Swapping side chains on a minibinder for a HIT domain-containing protein

Our target is a HIT domain-containing protein from the Parcubacteria group.

Here is the target sequence: MTGLRSKEAEEEYREHKENGGLSKGCPLCSEKILKEFKHWKILKNRFPYDRIAQDHDMIVSMRHVKEGELTDEEFIELREIKNNFVFDSYQYVIESSMKQKSIPEHFHLHLVNTKD

And here is the starting minibinder: GLSLFQRVLRKVREIEPEHAEAYAILILLGFDGPDSDDPDEVFRVTASSGRTYEMTAAIAKAAFRELKREVFQ

Computed backbone of the complex, before any changes:
Amino acid sequence: MTGLRSKEAEEEYREHKENGGLSKGCPLCSEKILKEFKHWKILKNRFPYDRIAQDHDMIVSMRHVKEGELTDEEFIELREIKNNFVFDSYQYVIESSMKQKSIPEHFHLHLVNTKD
Amino acid sequence: GLSLFQRVLRKVREIEPEHAEAYAILILLGFDGPDSDDPDEVFRVTASSGRTYEMTAAIAKAAFRELKREVFQ
Repeated sequence: MTGLRSKEAEEEYREHKENGGLSKGCPLCSEKILKEFKHWKILKNRFPYDRIAQDHDMIVSMRHVKEGELTDEEFIELREIKNNFVFDSYQYVIESSMKQKSIPEHFHLHLVNTKD
Repeated sequence: GLSLFQRVLRKVREIEPEHAEAYAILILLGFDGPDSDDPDEVFRVTASSGRTYEMTAAIAKAAFRELKREVFQ
């Protein structure tokens, strides 16, 4: 049973993983950018939590780095973006756990507006 | 019919009406994750108000089990 994705969306995500989509290089590095900042970009999540989200985007570090590799300047800008843009545009920021991260090598946060 | 999220949300509102949506998201995050090798792993959600909500995987799964009887009836 899946709580975050519909059965159809979960099957699509599983097929993507089985076809090596997550191992063909980092998809977060090459996805279409919806909004660009100095150290961060906002991308659409191709595999949204469609049971809960009307909108599901991600804020992603421009560099391909883990959370522990982020610089102070990157963290400062992230805080500014959250306060000046994210919290005006999205209801929730979701931090994925380490074991649930599909792409643990490239730091990102989920940006969600819920249904209804 | 109500979605799974909305069914969980309705039940959580009975207990914690002010913060129910954030907790419902956390419960589903903990439930939807792989069967946990680490029950102490923390899931975190920050609302647009700036308030942060946290739940361990163990608490989220226990909360879902408690709600399961009512959500799926």

Every structure and binding outcome that follows comes from prediction, and none has been measured.

We begin with aspartate 32 to leucine, which is predicted to hinder binding severely. In the parent, meaning our best design so far, this loop residue rests against the target's Thr2, Gly3 and Leu4 and hydrogen-bonds to the backbone of the last two. With leucine, the model finds no convincing way to dock the binder. Leucine's side chain cannot hydrogen-bond, which probably costs more than is gained by removing a negative charge near the target's Glu10.

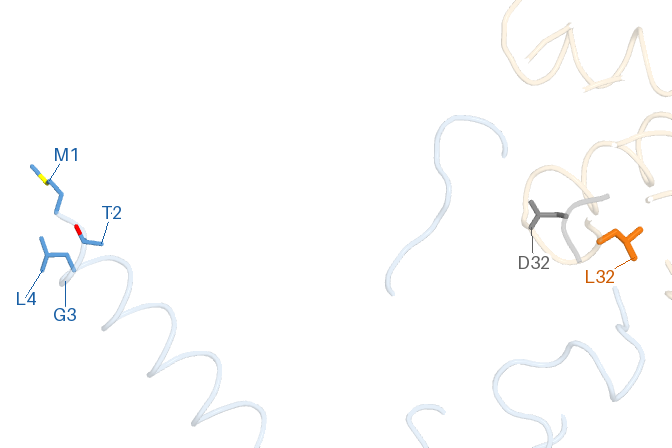
Aspartate 32 to leucine beside target Met1 through Leu4, with the old side chain gray, the new one orange and the target's residues blue. Each close-up shows one of several predicted models, with close polar atoms joined by dashes; the description keeps to bonds found in a majority of the models.

The phenylalanine 43 to threonine mutant loses a great deal of predicted affinity. Phe43 sits on the binder's first strand, with its ring against the target's Ser97 and Gln100. The mutant has no reliable pose, so we cannot see what the smaller side chain does in this parent. We keep the starting design.

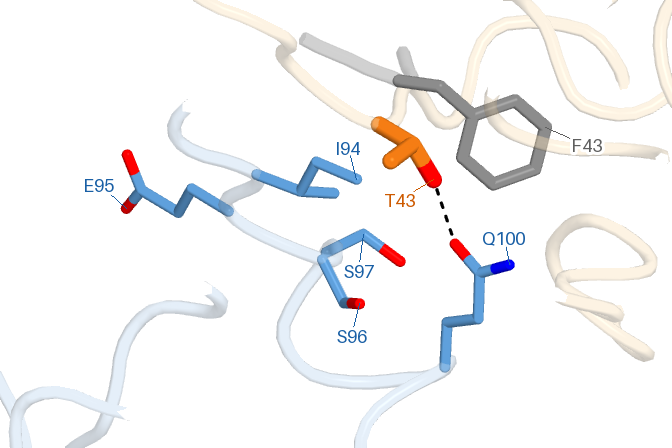
Phenylalanine 43 to threonine, with target Ile94 through Ser97 and Gln100.

Next comes phenylalanine 31 to leucine, which the prediction classes as affinity-enhancing. The ring, on the binder's second helix, lies against the target's Met1, Thr2 and Gly3, whereas leucine makes no lasting contact. The binder also loses Leu29's backbone hydrogen bond to target Gln100, and the packing of Asp32 on target Gly3 and Pro34 on target Lys99. These losses do not explain a gain, but the mutant becomes our parent.

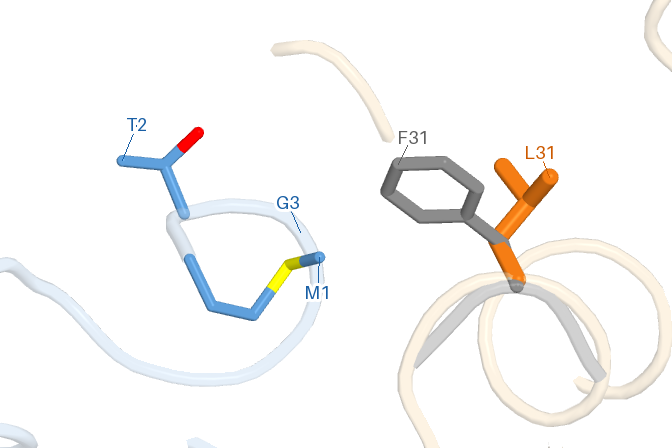
Phenylalanine 31 to leucine, with target Met1, Thr2 and Gly3.

The computed effect of valine 45 to isoleucine is about neutral. Both side chains reach from the binder's strand to the target's Tyr92 and Ile94. Both are branched and hydrophobic, and the patch seems to accept an extra carbon without rewarding it. Valine stays.

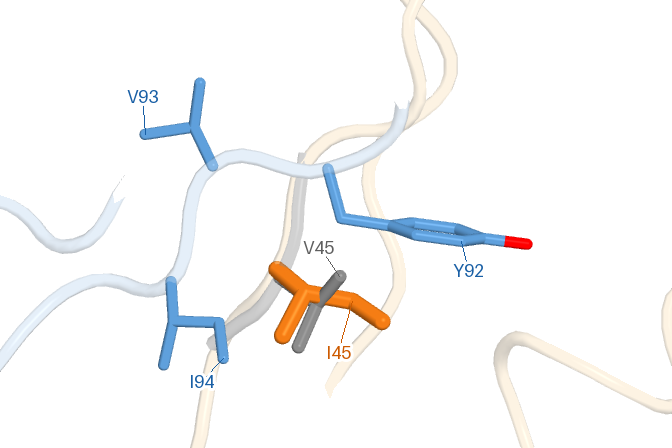
Valine 45 to isoleucine, with target Tyr92, Val93 and Ile94.

As for alanine 47 to serine, the mutant is expected to bind about as tightly as the parent. Either small side chain on this strand sits against the target's Tyr92, and the added hydroxyl finds no hydrogen-bond partner on the target. We leave alanine in place.

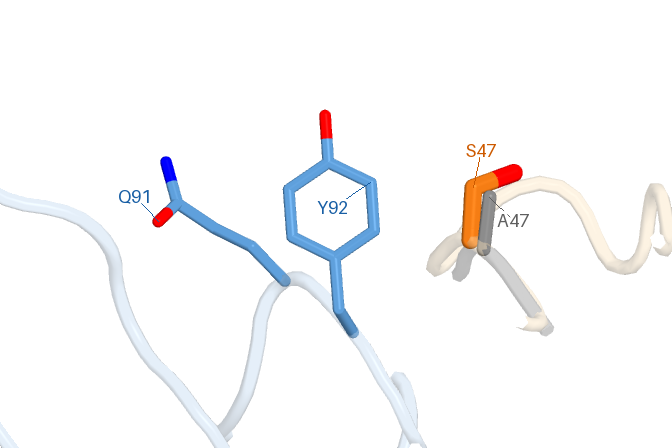
Alanine 47 to serine, with target Gln91 and Tyr92.

The binder bearing serine 48 to proline falls far short of the parent in the prediction. Ser48, just past the strand, touches the target's Phe87 and Gln91 and forms a backbone hydrogen bond with Gln91. Proline still touches Gln91 but loses the rest. It has no amide hydrogen and restricts the backbone, so it likely disrupts the end of the pairing between binder and target strands.

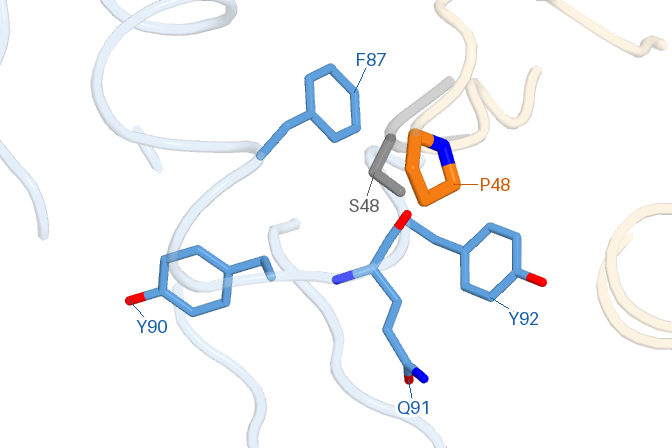
Serine 48 to proline, with target Phe87, Tyr90, Gln91 and Tyr92.

For this binder, arginine 44 to glutamine is predicted to hinder binding. From the strand, Arg44 meets the target's Glu95 through a backbone hydrogen bond, side-chain packing and a salt bridge. Glutamine keeps only the backbone bond, which suggests that the long, positive side chain adds something opposite this acidic residue.

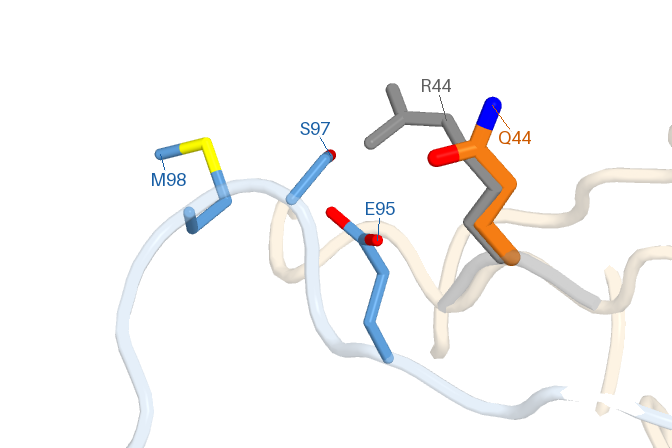
Arginine 44 to glutamine, with target Glu95, Ser97 and Met98.

The aspartate 35 to leucine mutant loses affinity in the model. This loop aspartate only grazes the target's Ser97, Gln100 and Lys101, while leucine settles against Gln100. Elsewhere, binder Ile25 gains contact with target Ile52 and binder Phe43 with Gln100, but binder Phe5 leaves target Thr114 and binder Leu28 leaves Ile52. That mixed exchange gives no clear cause, though a polar residue may simply suit these polar surroundings.

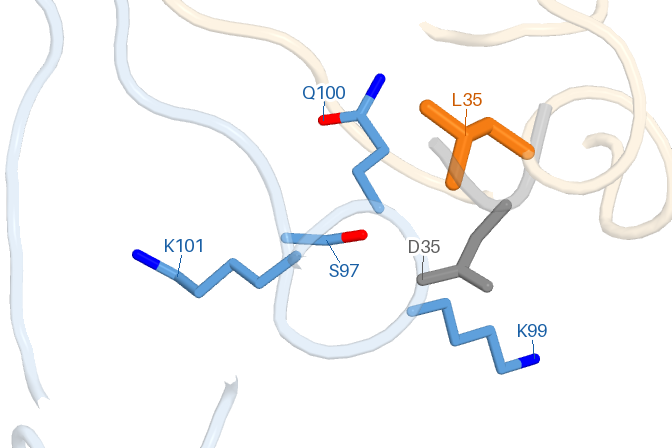
Aspartate 35 to leucine, with target Ser97, Lys99, Gln100 and Lys101.

The swap of glutamate 41 to asparagine is predicted to be roughly affinity-preserving. From the binder's loop, Glu41 lies against the target's Ser97 and hydrogen-bonds to both its side chain and its backbone. The shorter asparagine keeps only the side-chain bond, and binder Phe5 loses touch with target Thr114. A neutral polar group appears to be enough, but with no gain we keep glutamate.

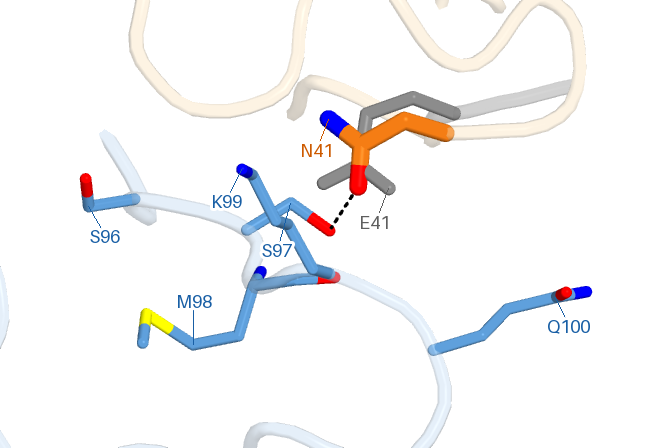
Glutamate 41 to asparagine, with target Ser96 through Gln100.

The modelled effect of isoleucine 25 to methionine is detrimental. Ile25, on the second helix, presses on the target's Tyr92, and methionine reaches Ile52 and Thr114 as well. So the wider reach does not explain the outcome. Perhaps a compact, branched side chain fits this hydrophobic spot better than a long, flexible one.

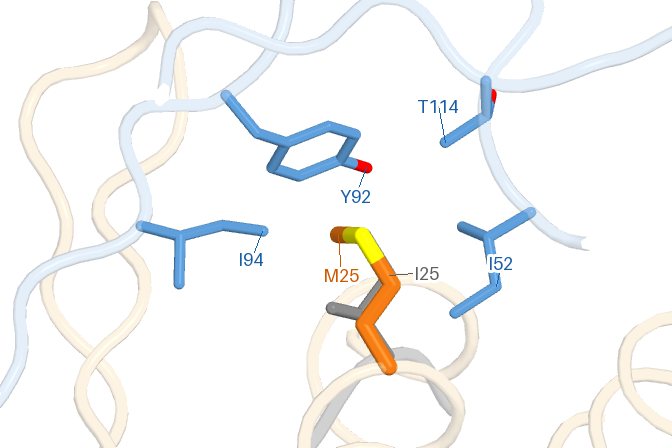
Isoleucine 25 to methionine, with target Ile52, Tyr92, Ile94 and Thr114.

With leucine 28 to proline, the binder is expected to hold the target far more loosely. Leu28 touches the target's Gly3 and Ile52. Proline trades Ile52 for the target's Leu4, and binder Glu21 stops packing against target Thr114. Proline also interrupts a helix's hydrogen bonding, so the second helix may be strained as well as missing leucine's shape.

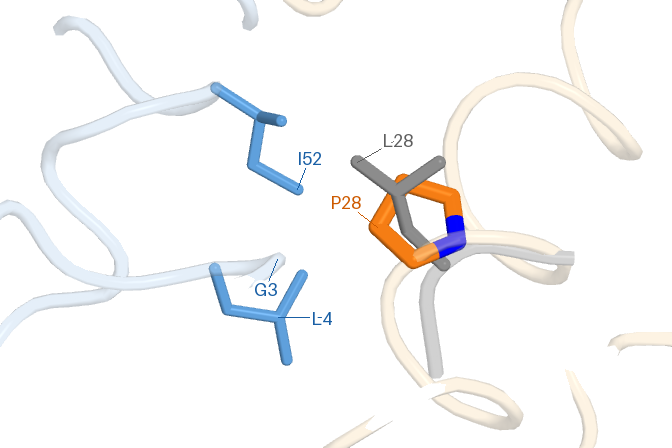
Leucine 28 to proline, with target Gly3, Leu4 and Ile52.

The binder bearing isoleucine 25 to alanine underperforms the parent by a wide predicted margin. Where isoleucine meets the target's Tyr92, alanine offers just a methyl group, and no trustworthy pose emerges. Taken with methionine, this suggests that the position needs hydrophobic bulk of a particular shape.

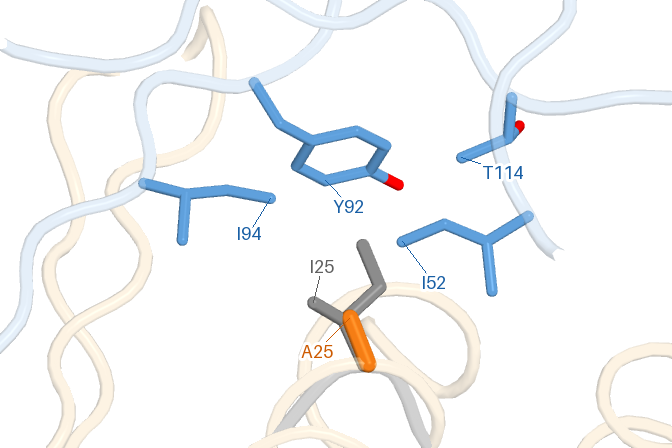
Isoleucine 25 to alanine, with target Ile52, Tyr92, Ile94 and Thr114.

In the model, arginine 44 to glycine hinders binding. The backbone hydrogen bond to the target's Glu95 survives, but the salt bridge and packing go, as does binder Phe5's contact with target Thr114. Glutamine and glycine differ greatly, yet both fall short, which points to the loss of arginine's side-chain contacts as the shared cause.

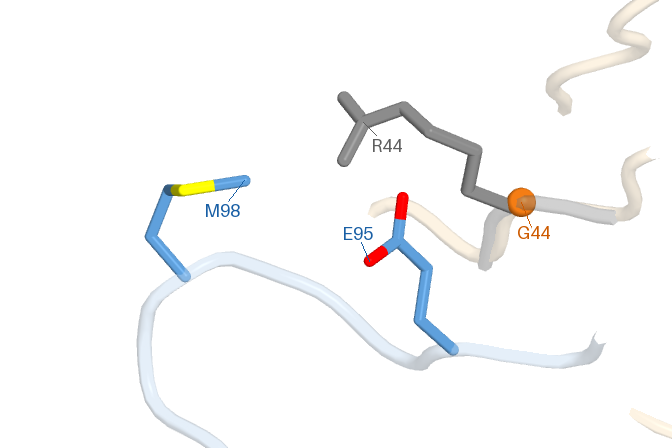
Arginine 44 to glycine, with target Glu95 and Met98.

The leucine 28 to valine mutant loses much of its predicted affinity. Valine touches the same target residues as leucine, Gly3 and Ile52, so the contacts do not account for this. It is shorter and less comfortable in a helix, and either property could matter.

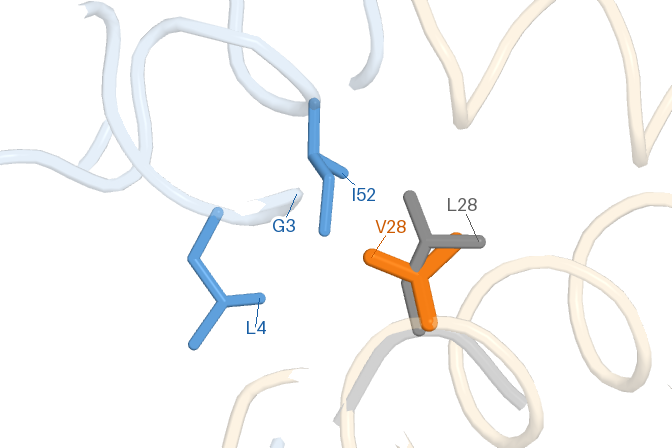
Leucine 28 to valine, with target Gly3, Leu4 and Ile52.

Leucine 28 to tryptophan is computed to be strongly affinity-lowering. Tryptophan hydrogen-bonds to the backbone of the target's Gly3 and lies against Gly3 and Leu4, but gives up Ile52. Binder Asp32 gains packing on Gly3, while binder Phe5 loses target Thr114. With proline, valine and tryptophan all faring badly, we can infer that this helical position favors leucine's own size and shape.

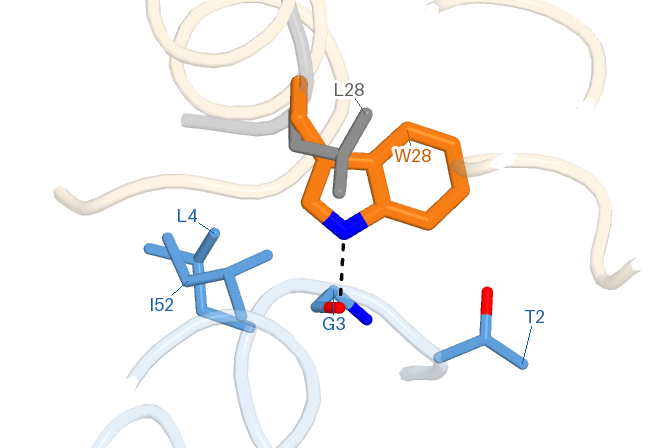
Leucine 28 to tryptophan, with target Thr2, Gly3, Leu4 and Ile52.

We return to phenylalanine 43 to threonine, now on the parent carrying Leu31, and its predicted effect is favorable. Here the ring rests on the target's Ser96, whereas threonine hydrogen-bonds to Gln100 and the backbone of Ser97. Binder Ile25 gains packing on target Ile52, binder Leu29 regains its backbone bond to Gln100, and binder Asp32 bonds to the backbone of target Leu4, although Arg44 stops packing on target Glu95. A small hydroxyl plausibly suits this polar loop. Yet the same swap fares very badly on the starting design, so its value appears to depend on position 31. This mutant is our new parent.

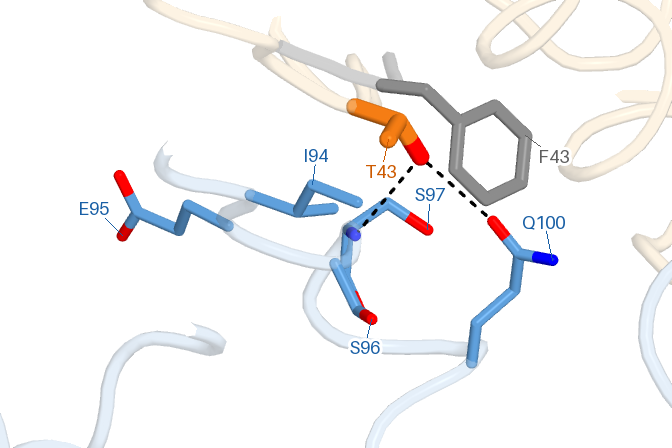
Phenylalanine 43 to threonine, with target Ile94 through Ser97 and Gln100.

As for aspartate 32 to tyrosine, we get far looser predicted binding. Aspartate touches the target's Thr2 and hydrogen-bonds to the backbone of Gly3 and Leu4, while tyrosine merely leans on that Leu4. Binder Glu21 also loses its hold on target Thr114, and binder Ile25 its contact with target Ile52. As with leucine, a bulkier side chain seems unable to replace a short hydrogen-bond acceptor beside exposed backbone.

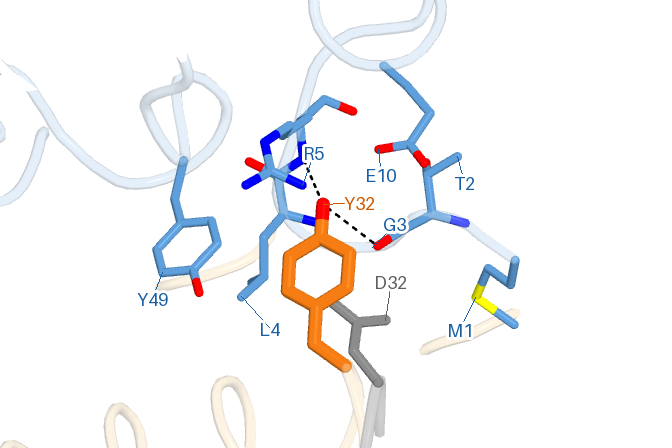
Aspartate 32 to tyrosine, with target Met1 through Arg5, Glu10 and Tyr49.

The binder bearing leucine 29 to histidine outperforms the parent in the prediction. Leu29, on the second helix, touches the target's Leu4 and Ile94, and its backbone bonds to Gln100. Histidine keeps Leu4 and that bond, gives up Ile94, packs against Gln100 and hydrogen-bonds to the target's Ser96. Around it, binder Ile25 picks up Ile94, Pro34 reaches Gln100 and Thr43 reaches Ser96. Meanwhile, binder Leu28 leaves target Gly3 and Ile52, and Asp32 loses its bond to target Leu4. A ring that can both pack and hydrogen-bond probably suits this border between hydrophobic and polar surface, and we carry the swap forward.

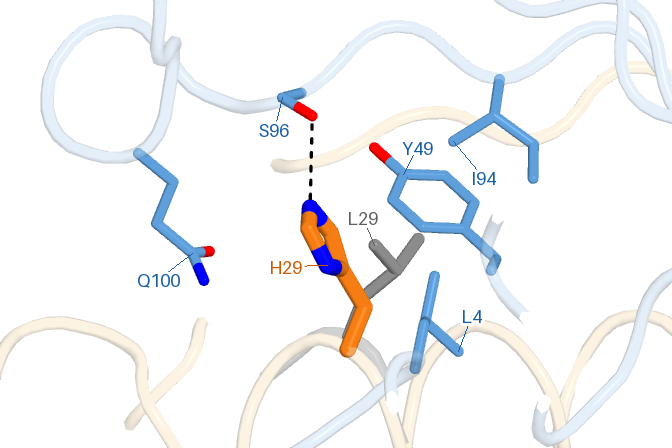
Leucine 29 to histidine, with target Leu4, Tyr49, Ile94, Ser96 and Gln100.

That gives our best design, which combines His29, Leu31 and Thr43. It has a confidently modelled interface and is predicted to bind far better than the starting design.

Its sequence is: GLSLFQRVLRKVREIEPEHAEAYAILILHGLDGPDSDDPDEVTRVTASSGRTYEMTAAIAKAAFRELKREVFQ

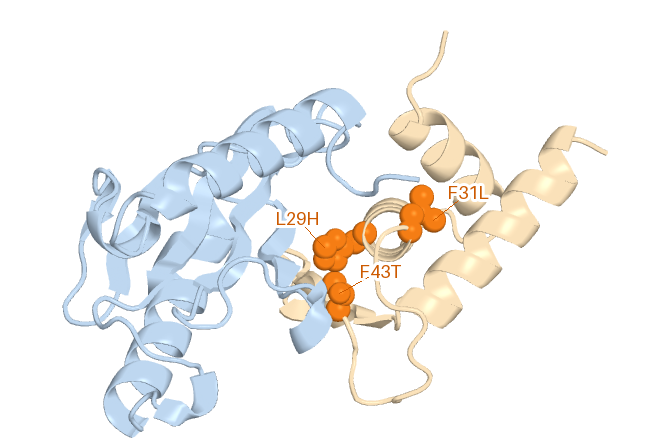
The whole final complex, with the target pale blue, the binder pale orange and the side chains that differ from the start as orange spheres.

So what does this target want? The predictions favor a binder whose backbone, at positions 44, 46 and 48, pairs with the target's Glu95, Val93 and Gln91. They favor arginine at 44, although its salt bridge is absent from the final model. Over the target's Tyr92 and Ile94, they favor isoleucine at 25 and accept valine or isoleucine at 45, with a small residue at 47 beside Tyr92. The binder's Phe5 and Glu21 also meet the target around Thr114, but neither is tested by a swap.

Near the start of the target chain, the predictions favor leucine at binder positions 28 and 31 and aspartate at 32. Along target Ser96 to Gln100, they favor polar partners: histidine at 29, aspartate at 35, glutamate or asparagine at 41, and threonine at 43 once Leu31 is present. They count against proline at 28 or 48, the tested changes of size and shape at 25 and 28, and leucine or tyrosine in place of the loop's Asp32. And they caution us against assuming that a side chain which touches more of the target makes a better binder.